# Side-chain replacements in a minibinder against a VapC ribonuclease

The binder covered a mixed surface on its target, a VapC toxin family PIN domain ribonuclease from unclassified Elusimicrobiota. This surface comprised the largely nonpolar N-terminus, nearby loops and adjoining helices bearing exposed lysines. The 89-residue binder faced it with helices 1 and 2.

Target sequence: MIPINILLDTTILIDIFRGCRPAIDWLKSQSDKNIGISGFAVFEILQGSRNKEEMLSLQKKLEKFPVFWPTEDDCNRALATFANLYLSHGVEVIDVLIAYTTIGLDIPIVTLNEKHFKPISGLKTIIPYQ

Starting binder sequence: NNKVYTEQDLFWDIFFIKRHLRLLKKVIIFIVITYNKIKEAKKNGGDDDEIKKLIKFLKLLIKLAKNTVERIKDLIEELIEIIKQLKSQ

The predicted pose of the binder on its target:
């Protein structure tokens, strides 16, 4: 029963950082929600950096969010799900780890990539705009 | 800090301060509730495994509270710098 209502996925965070108007307006409309992010979403965003200046800028923006990591049990379930779905659905390691971090908190993830998460049972998704 | 701040930076720092204050309030409530559950479980001869799970959750809540306070502190320091820069010109 952690007091976090939703996690944001990488796609939403990228749109916020780029100043995408629908993302900014959606975030403003969530003033009554406690919002967190997965530590693996942090990795995914930082992996997109092209230089030290961009890395430091992204780190500063990301540190404004509470960050959550999967438990060992979450990781074991993620591994089992990856093994089951990789050949049939092409699931990515990072997406499975983000999914099981979110499932372990028993809250929804906010994403534009619902299709990427759809094969992973037990994950609640919200599409915030578009 | 050589960053040039804008009015948008001011808005976002205030936005995050408000969110972290709300989070901190709720975390403190959950700390009190969890502490009382531990105290009641010990008083009633509760299962050691249940008490260990509650203590683990209490430690998580305390860590979240400490990190939230640190984020609020950092945001307030940045907000002061933004206000100084905007008032200087």
């Amino acid at each position: 029963m952690i007091p976090i209502n939703i996690l944001l996925d990488t796609t939403i965070l990228i749109d916020i950082f780029r100043g995408c108007r629908p993302a900014i307006d959606w975030l403003k409309s969530q003033s009554d929600k406690n919002i967190g992010i997965s530590g693996f979403a942090v990795f995914e965003i930082l992996q997109g950096s092209r230089n030290k200046e961009e890395m430091l800028s992204l780190q500063k923006k990301l540190e404004k969010f509470p960050v959550f990591w999967p438990t060992e049990d979450d990781c074991n379930r993620a591994l089992a799900t990856f093994a089951n779905l990789y050949l049939s659905h092409g699931v990515e390691v990072i997406d499975v780890l983000i999914a099981y971090t979110t499932i372990g908190l028993d809250i929804p993830i906010v994403t534009l990539n619902e299709k990427h998460f759809k094969p992973i049972s037990g994950l609640k998704t919200i599409i915030p705009y578009q | 800090n050589n960053k040039v701040y804008t009015e948008q930076d001011l808005f976002w720092d205030i936005f995050f301060i408000k969110r972290h204050l709300r989070l901190l309030k709720k975390v403190i409530i959950f700390i009190v509730i969890t502490y009382n559950k531990i105290k009641e479980a010990k008083k009633n001869g509760g299962d050691d495994d249940e008490i260990k799970k509650l203590i683990k959750f209490l430690k998580l809540l305390i860590k979240l509270a400490k990190n939230t306070v640190e984020r609020i502190k950092d945001l307030i320091e940045e907000l002061i710098e933004i206000i100084k820069q905007l008032k200087s010109q």

All structures and binding outcomes here were predictions, with no experimental measurements behind them. Each mutant was built on, and compared with, the best design so far, termed the reference. Replacements always refer to the binder.

## 1. L23E

L23, on helix 1, lay against target P3, I4 and N34. Its replacement with glutamate was disfavored by the calculation. The mutant could not be placed reliably on the target, probably because a charge suited this largely nonpolar spot poorly.

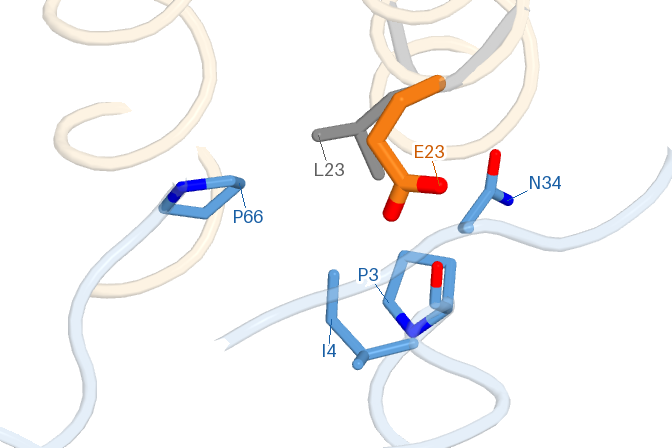
L23E laid onto the reference pose near target P3, I4, N34 and P66, with the old side chain gray, the new one orange and target residues blue. Each close-up shows one of several predicted models, with close polar atoms joined by dashes; some don't hold up in repeat predictions, and the text doesn't count them.

## 2. R22H, L64Y and E78A

R22, on helix 1, grazed target S31, D32 and N34. On helix 2, L64 contacted target I2 and F68, and E78 formed salt bridges with target K60 and K64. The mutant came out behind in the prediction, and its binding mode was uncertain. Added bulk at 64 or the lost charge at 78 could have contributed.

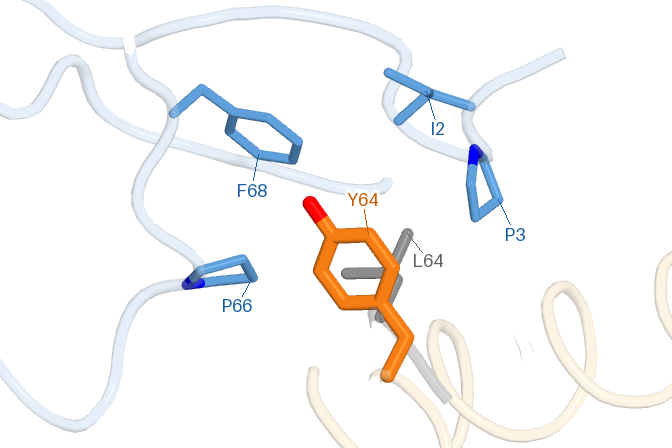
L64Y beside target I2, P3, P66 and F68.

## 3. N1Q and F16D

N1, in the binder's terminal loop, only brushed target K60, whereas F16, on helix 1, rested against target K64 and F65. The pair was predicted to be deleterious. No dependable complex emerged. Placing a carboxylate beside the target's phenyl ring seemed the likelier cause, although it was not tested alone.

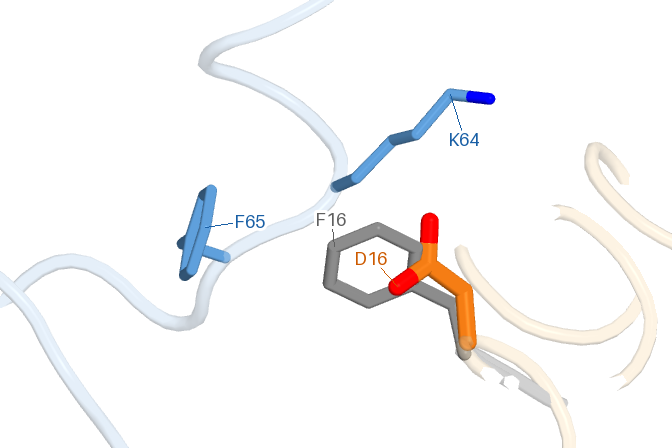
F16D overlaid on the reference pose, with target K64 and F65.

## 4. V27T

V27, on helix 1, sat against target P3. The calculation favored threonine, and this mutant became the reference. T27 made only marginal contact with the proline, while binder F30 gained contact with target I2 and binder L64 lost it. A small shift in packing may have helped, but the contacts did not clearly explain the gain.

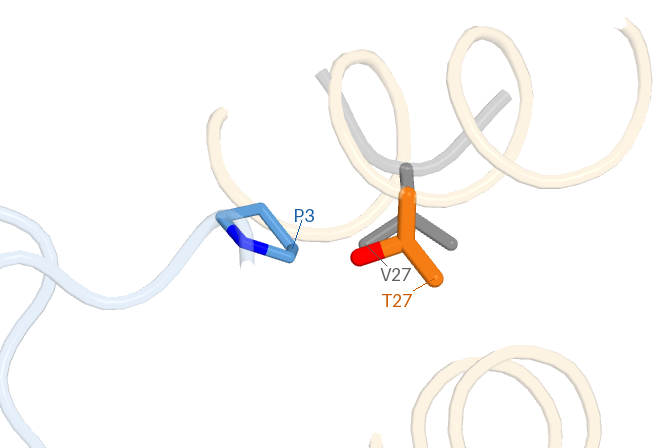
V27T next to target P3.

## 5. L61V

L61, on helix 2, also contacted target P3. With valine there, the mutant came out far behind in the prediction. V61 no longer touched the target consistently, suggesting that the shorter side chain could not reach the N-terminal segment. Valine's lower helix propensity may have added to the cost.

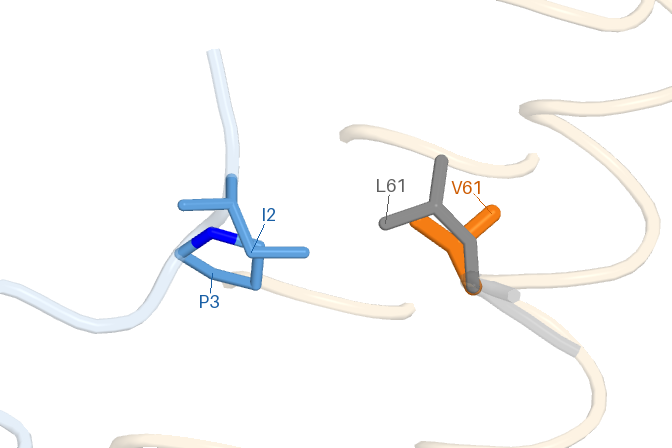
L61V with target I2 and P3.

## 6. L64Q and E78D

In the reference, L64 lay against target P3 and F68, and E78 paired with target K60 and K64. The calculation strongly disfavored the combination and gave no trustworthy arrangement of the chains. Glutamine made a hydrophobic position polar, and aspartate shortened the reach of the charge; either could have been responsible.

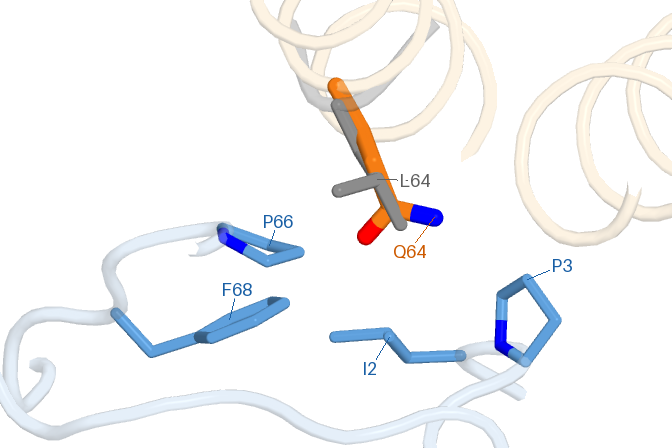
L64Q amid target I2, P3, P66 and F68.

## 7. W12F and F57W

W12, on helix 1, contacted target I24, L27 and K28, and F57, on helix 2, covered target M1 and I2. These replacements were predicted to be beneficial, and both were carried forward. F12 met target I16 and I24, while W57 retained I2. The smaller ring at 12 may have fitted better among the aliphatic side chains, but the two effects were not separated.

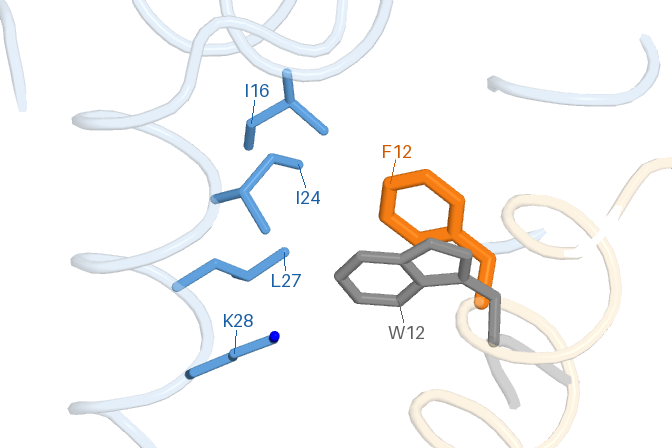
W12F with target I16, I24, L27 and K28.

## 8. L64R

L64 still contacted target P3 and F68. Arginine at this position was predicted to be highly deleterious, and the binder's placement became uncertain. Because it was made alone, this replacement showed that position 64 was sensitive, presumably because a long, charged side chain matched the nonpolar rings poorly.

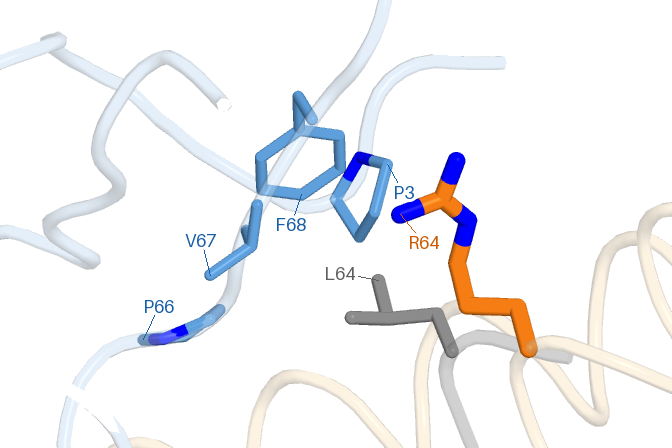
L64R near target P3, P66, V67 and F68.

## 9. E78Q

E78 formed a salt bridge with target K64. The glutamine mutant fell far behind in the prediction. Q78 still hydrogen-bonded to the lysine and was nearly the same size as glutamate, so the loss most likely reflected the missing negative charge.

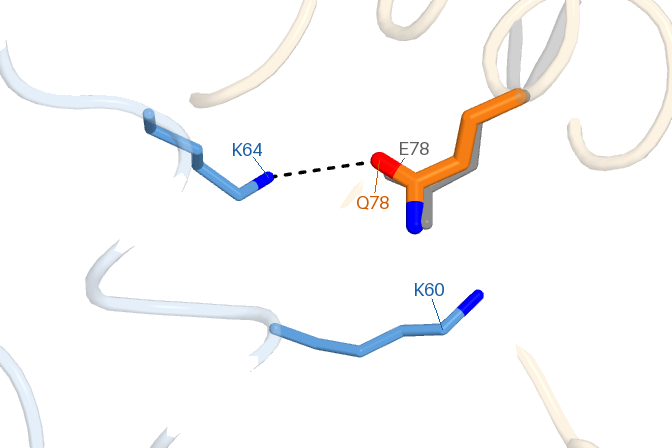
E78Q opposite target K60 and K64.

## 10. F30M

F30, on helix 1, spanned target M1, I2 and P3. Methionine was predicted to be neutral, and the reference was kept. M30 touched only M1, which binder W57 now also reached, while binder R19 and R22 lost hydrogen bonds to the backbone of target Q30 and D32, respectively. A flexible hydrophobic side chain apparently sufficed here.

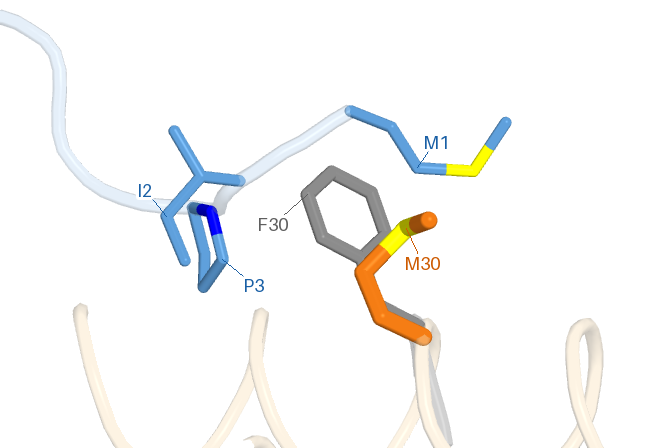
F30M alongside target M1, I2 and P3.

## 11. R19Q and R22L

On helix 1, R19 hydrogen-bonded to the backbone of target Q30 and leaned on S31. R22 bonded to the backbone of target S31 and D32 and lay against D32. The mutant came out ahead in the prediction and became the reference.

Q19 bonded to the target S31 backbone, and L22 rested on target D32 and N34. Binder L23 gained a backbone hydrogen bond to target N34 and W57 reached target M1, although K26 lost target P3. The shorter, uncharged pair may have let the helix settle better against this loop.

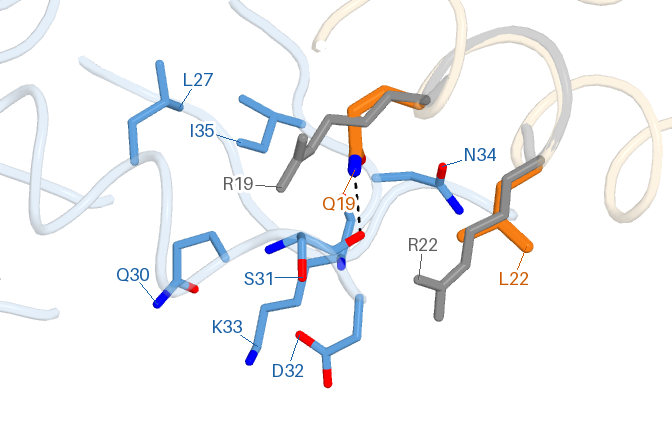
R19Q and R22L with target L27, Q30, S31, D32, K33, N34 and I35.

## 12. Q19R and L23F

Q19 bonded to the target S31 backbone, while L23 contacted target P3, I4 and N34 and made a backbone hydrogen bond to N34. This mutant was strongly disfavored by the calculation, with no well-defined complex. Earlier references had accommodated R19, so crowding by F23 was a plausible but unconfirmed cause.

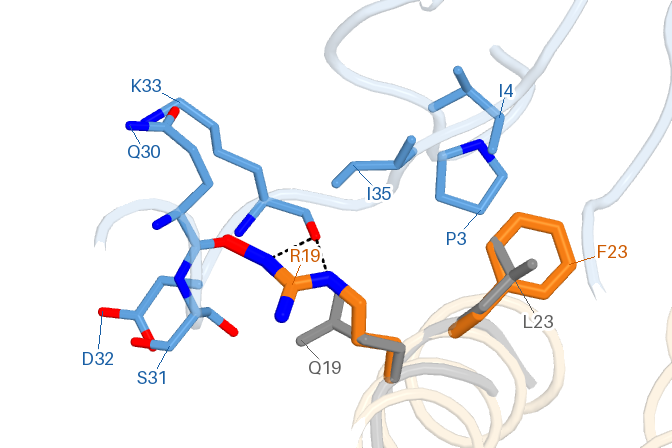
Q19R and L23F near target P3, I4, Q30, S31, D32, K33 and I35.

## 13. F16M, V32K and W57Q

F16 lay against target K64 and F65, V32 on helix 1 had no persistent target partner, and W57 covered target M1 and I2. Together the replacements were predicted to be beneficial, and all three were retained.

M16 kept contact with target F65, K32 stayed off the interface, and Q57 both touched target M1 and hydrogen-bonded to its backbone. Binder F12 exchanged target I24 for K64 and F65, and K26 regained target P3. The repacking or the new hydrogen bond may have helped, but no single replacement could be credited.

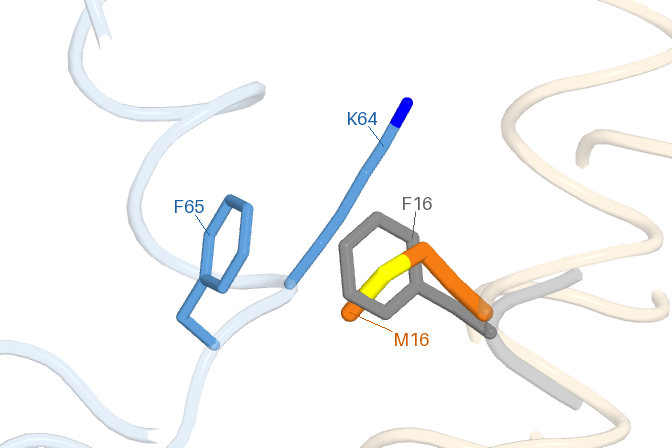
F16M beside target K64 and F65.

## 14. F15Y

F15, on helix 1, nestled against target L27, S31 and I35. The calculation disfavored tyrosine. Y15 gained a hydrogen bond to the target L27 backbone but lost I35, and binder Q19 lost a bond to the target Q30 backbone. Accommodating the hydroxyl apparently cost more than its hydrogen bond returned.

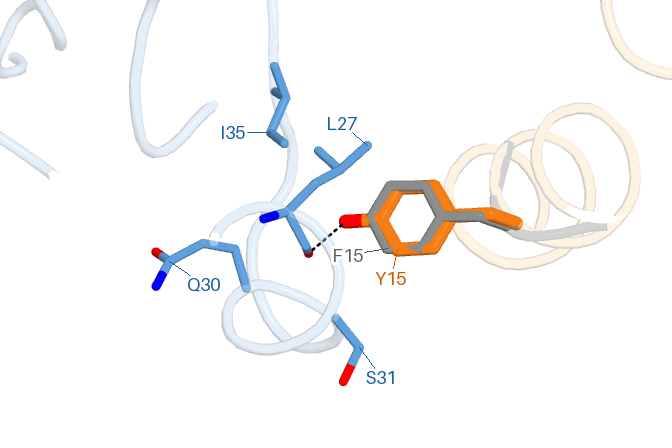
F15Y with target L27, Q30, S31 and I35.

## 15. L10K, K26D and F30M

On helix 1, L10 made no lasting target contact, K26 touched target P3, and F30 spanned target M1 to P3. The mutant came out far behind in the prediction, with its docking unresolved. F30M alone had been neutral in an earlier reference, which cast suspicion on the new charges: D26 beside the proline, or K10 through an effect on the binder's fold.

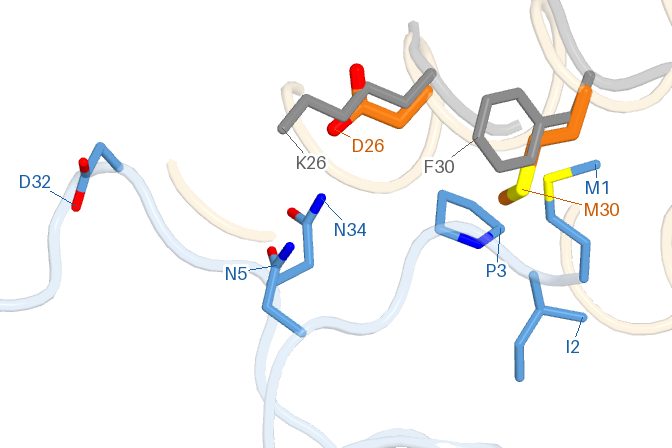
F30M and K26D laid onto the reference pose, with target M1, I2, P3, N5, D32 and N34.

## 16. F11A, F30M and D48E

F11, on helix 1, rested on target K28, and F30 covered target M1 to P3; D48, on helix 2, had no regular target partner. The combination was predicted to be deleterious. A11 lost its contact, M30 kept target M1 and P3, and E48 remained off the interface. Removing the ring from the lysine's aliphatic stem was the most plausible cause, though it was not isolated.

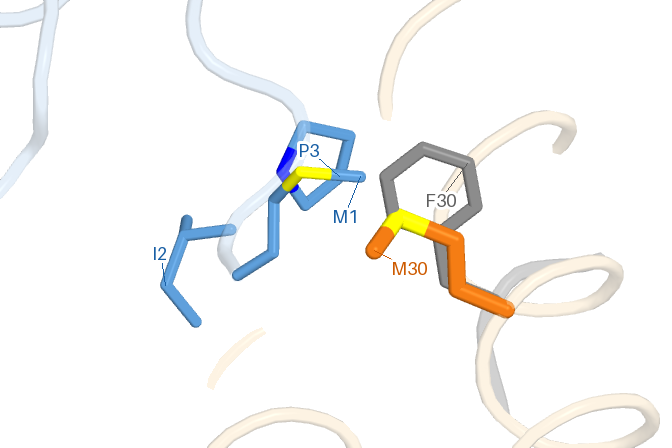
F30M against target M1, I2 and P3.

## 17. L22R, L64M and R71F

L22 contacted target D32 and N34, L64 touched target P3, and R71, on helix 2, lay along target K64, F65 and P66. The calculation disfavored this mutant by a wide margin.

R22 kept its neighbors and bonded to the target D32 backbone, and M64 retained P3, but F71 only skimmed target E63, F65 and P66. Binder F11 gained target I24 and Q19 gained I35, while F12 lost target L27, F15 lost S31, and Q19 lost its bond to Q30. Looser packing at 71 and a shifted helix 1 may both have contributed.

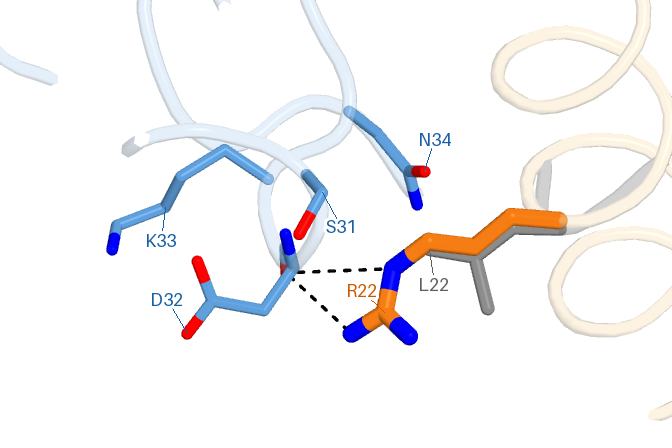
L22R near target S31, D32, K33 and N34.

## Final design and target preferences

Mutant 13 was the best overall. It came out far ahead of the starting binder in the prediction, with a confidently modelled interface, and carried W12F, F16M, R19Q, R22L, V27T, V32K and F57Q.

Final binder sequence: NNKVYTEQDLFFDIFMIKQHLLLLKKTIIFIKITYNKIKEAKKNGGDDDEIKKLIKQLKLLIKLAKNTVERIKDLIEELIEIIKQLKSQ

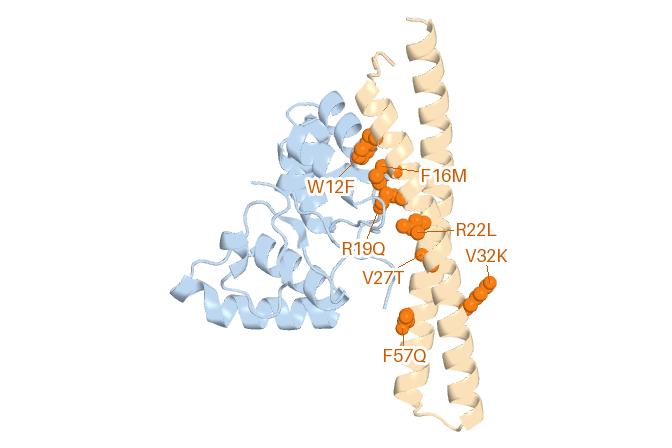
The final complex, with the target pale blue, the binder pale orange and side chains differing from the start as orange spheres.

The predictions favored leucines at binder positions 23, 61 and 64 around target I2, P3 and I4, with phenylalanine or methionine at 30 and threonine over valine at 27. Along helix 1, the preferred design placed F11 on target K28, F12 and F15 around target L27, and M16 on target F65. Q19 and L22 followed the target loop from Q30 to N34, and Q57 bonded to the target's N-terminal backbone. Support for positions 11, 12, 16, 19, 22 and 57 came only from combined replacements.

At target K64, the calculation favored a negative charge from binder E78 over a neutral hydrogen bond. Binder D13, H20 and L75 also engaged this lysine but were never varied, and R71 lay alongside it. The clearest changes to avoid, according to the predictions, were charges at 23 or 64, a shorter side chain at 61, a hydroxyl on the ring at 15, and loss of the carboxylate at 78.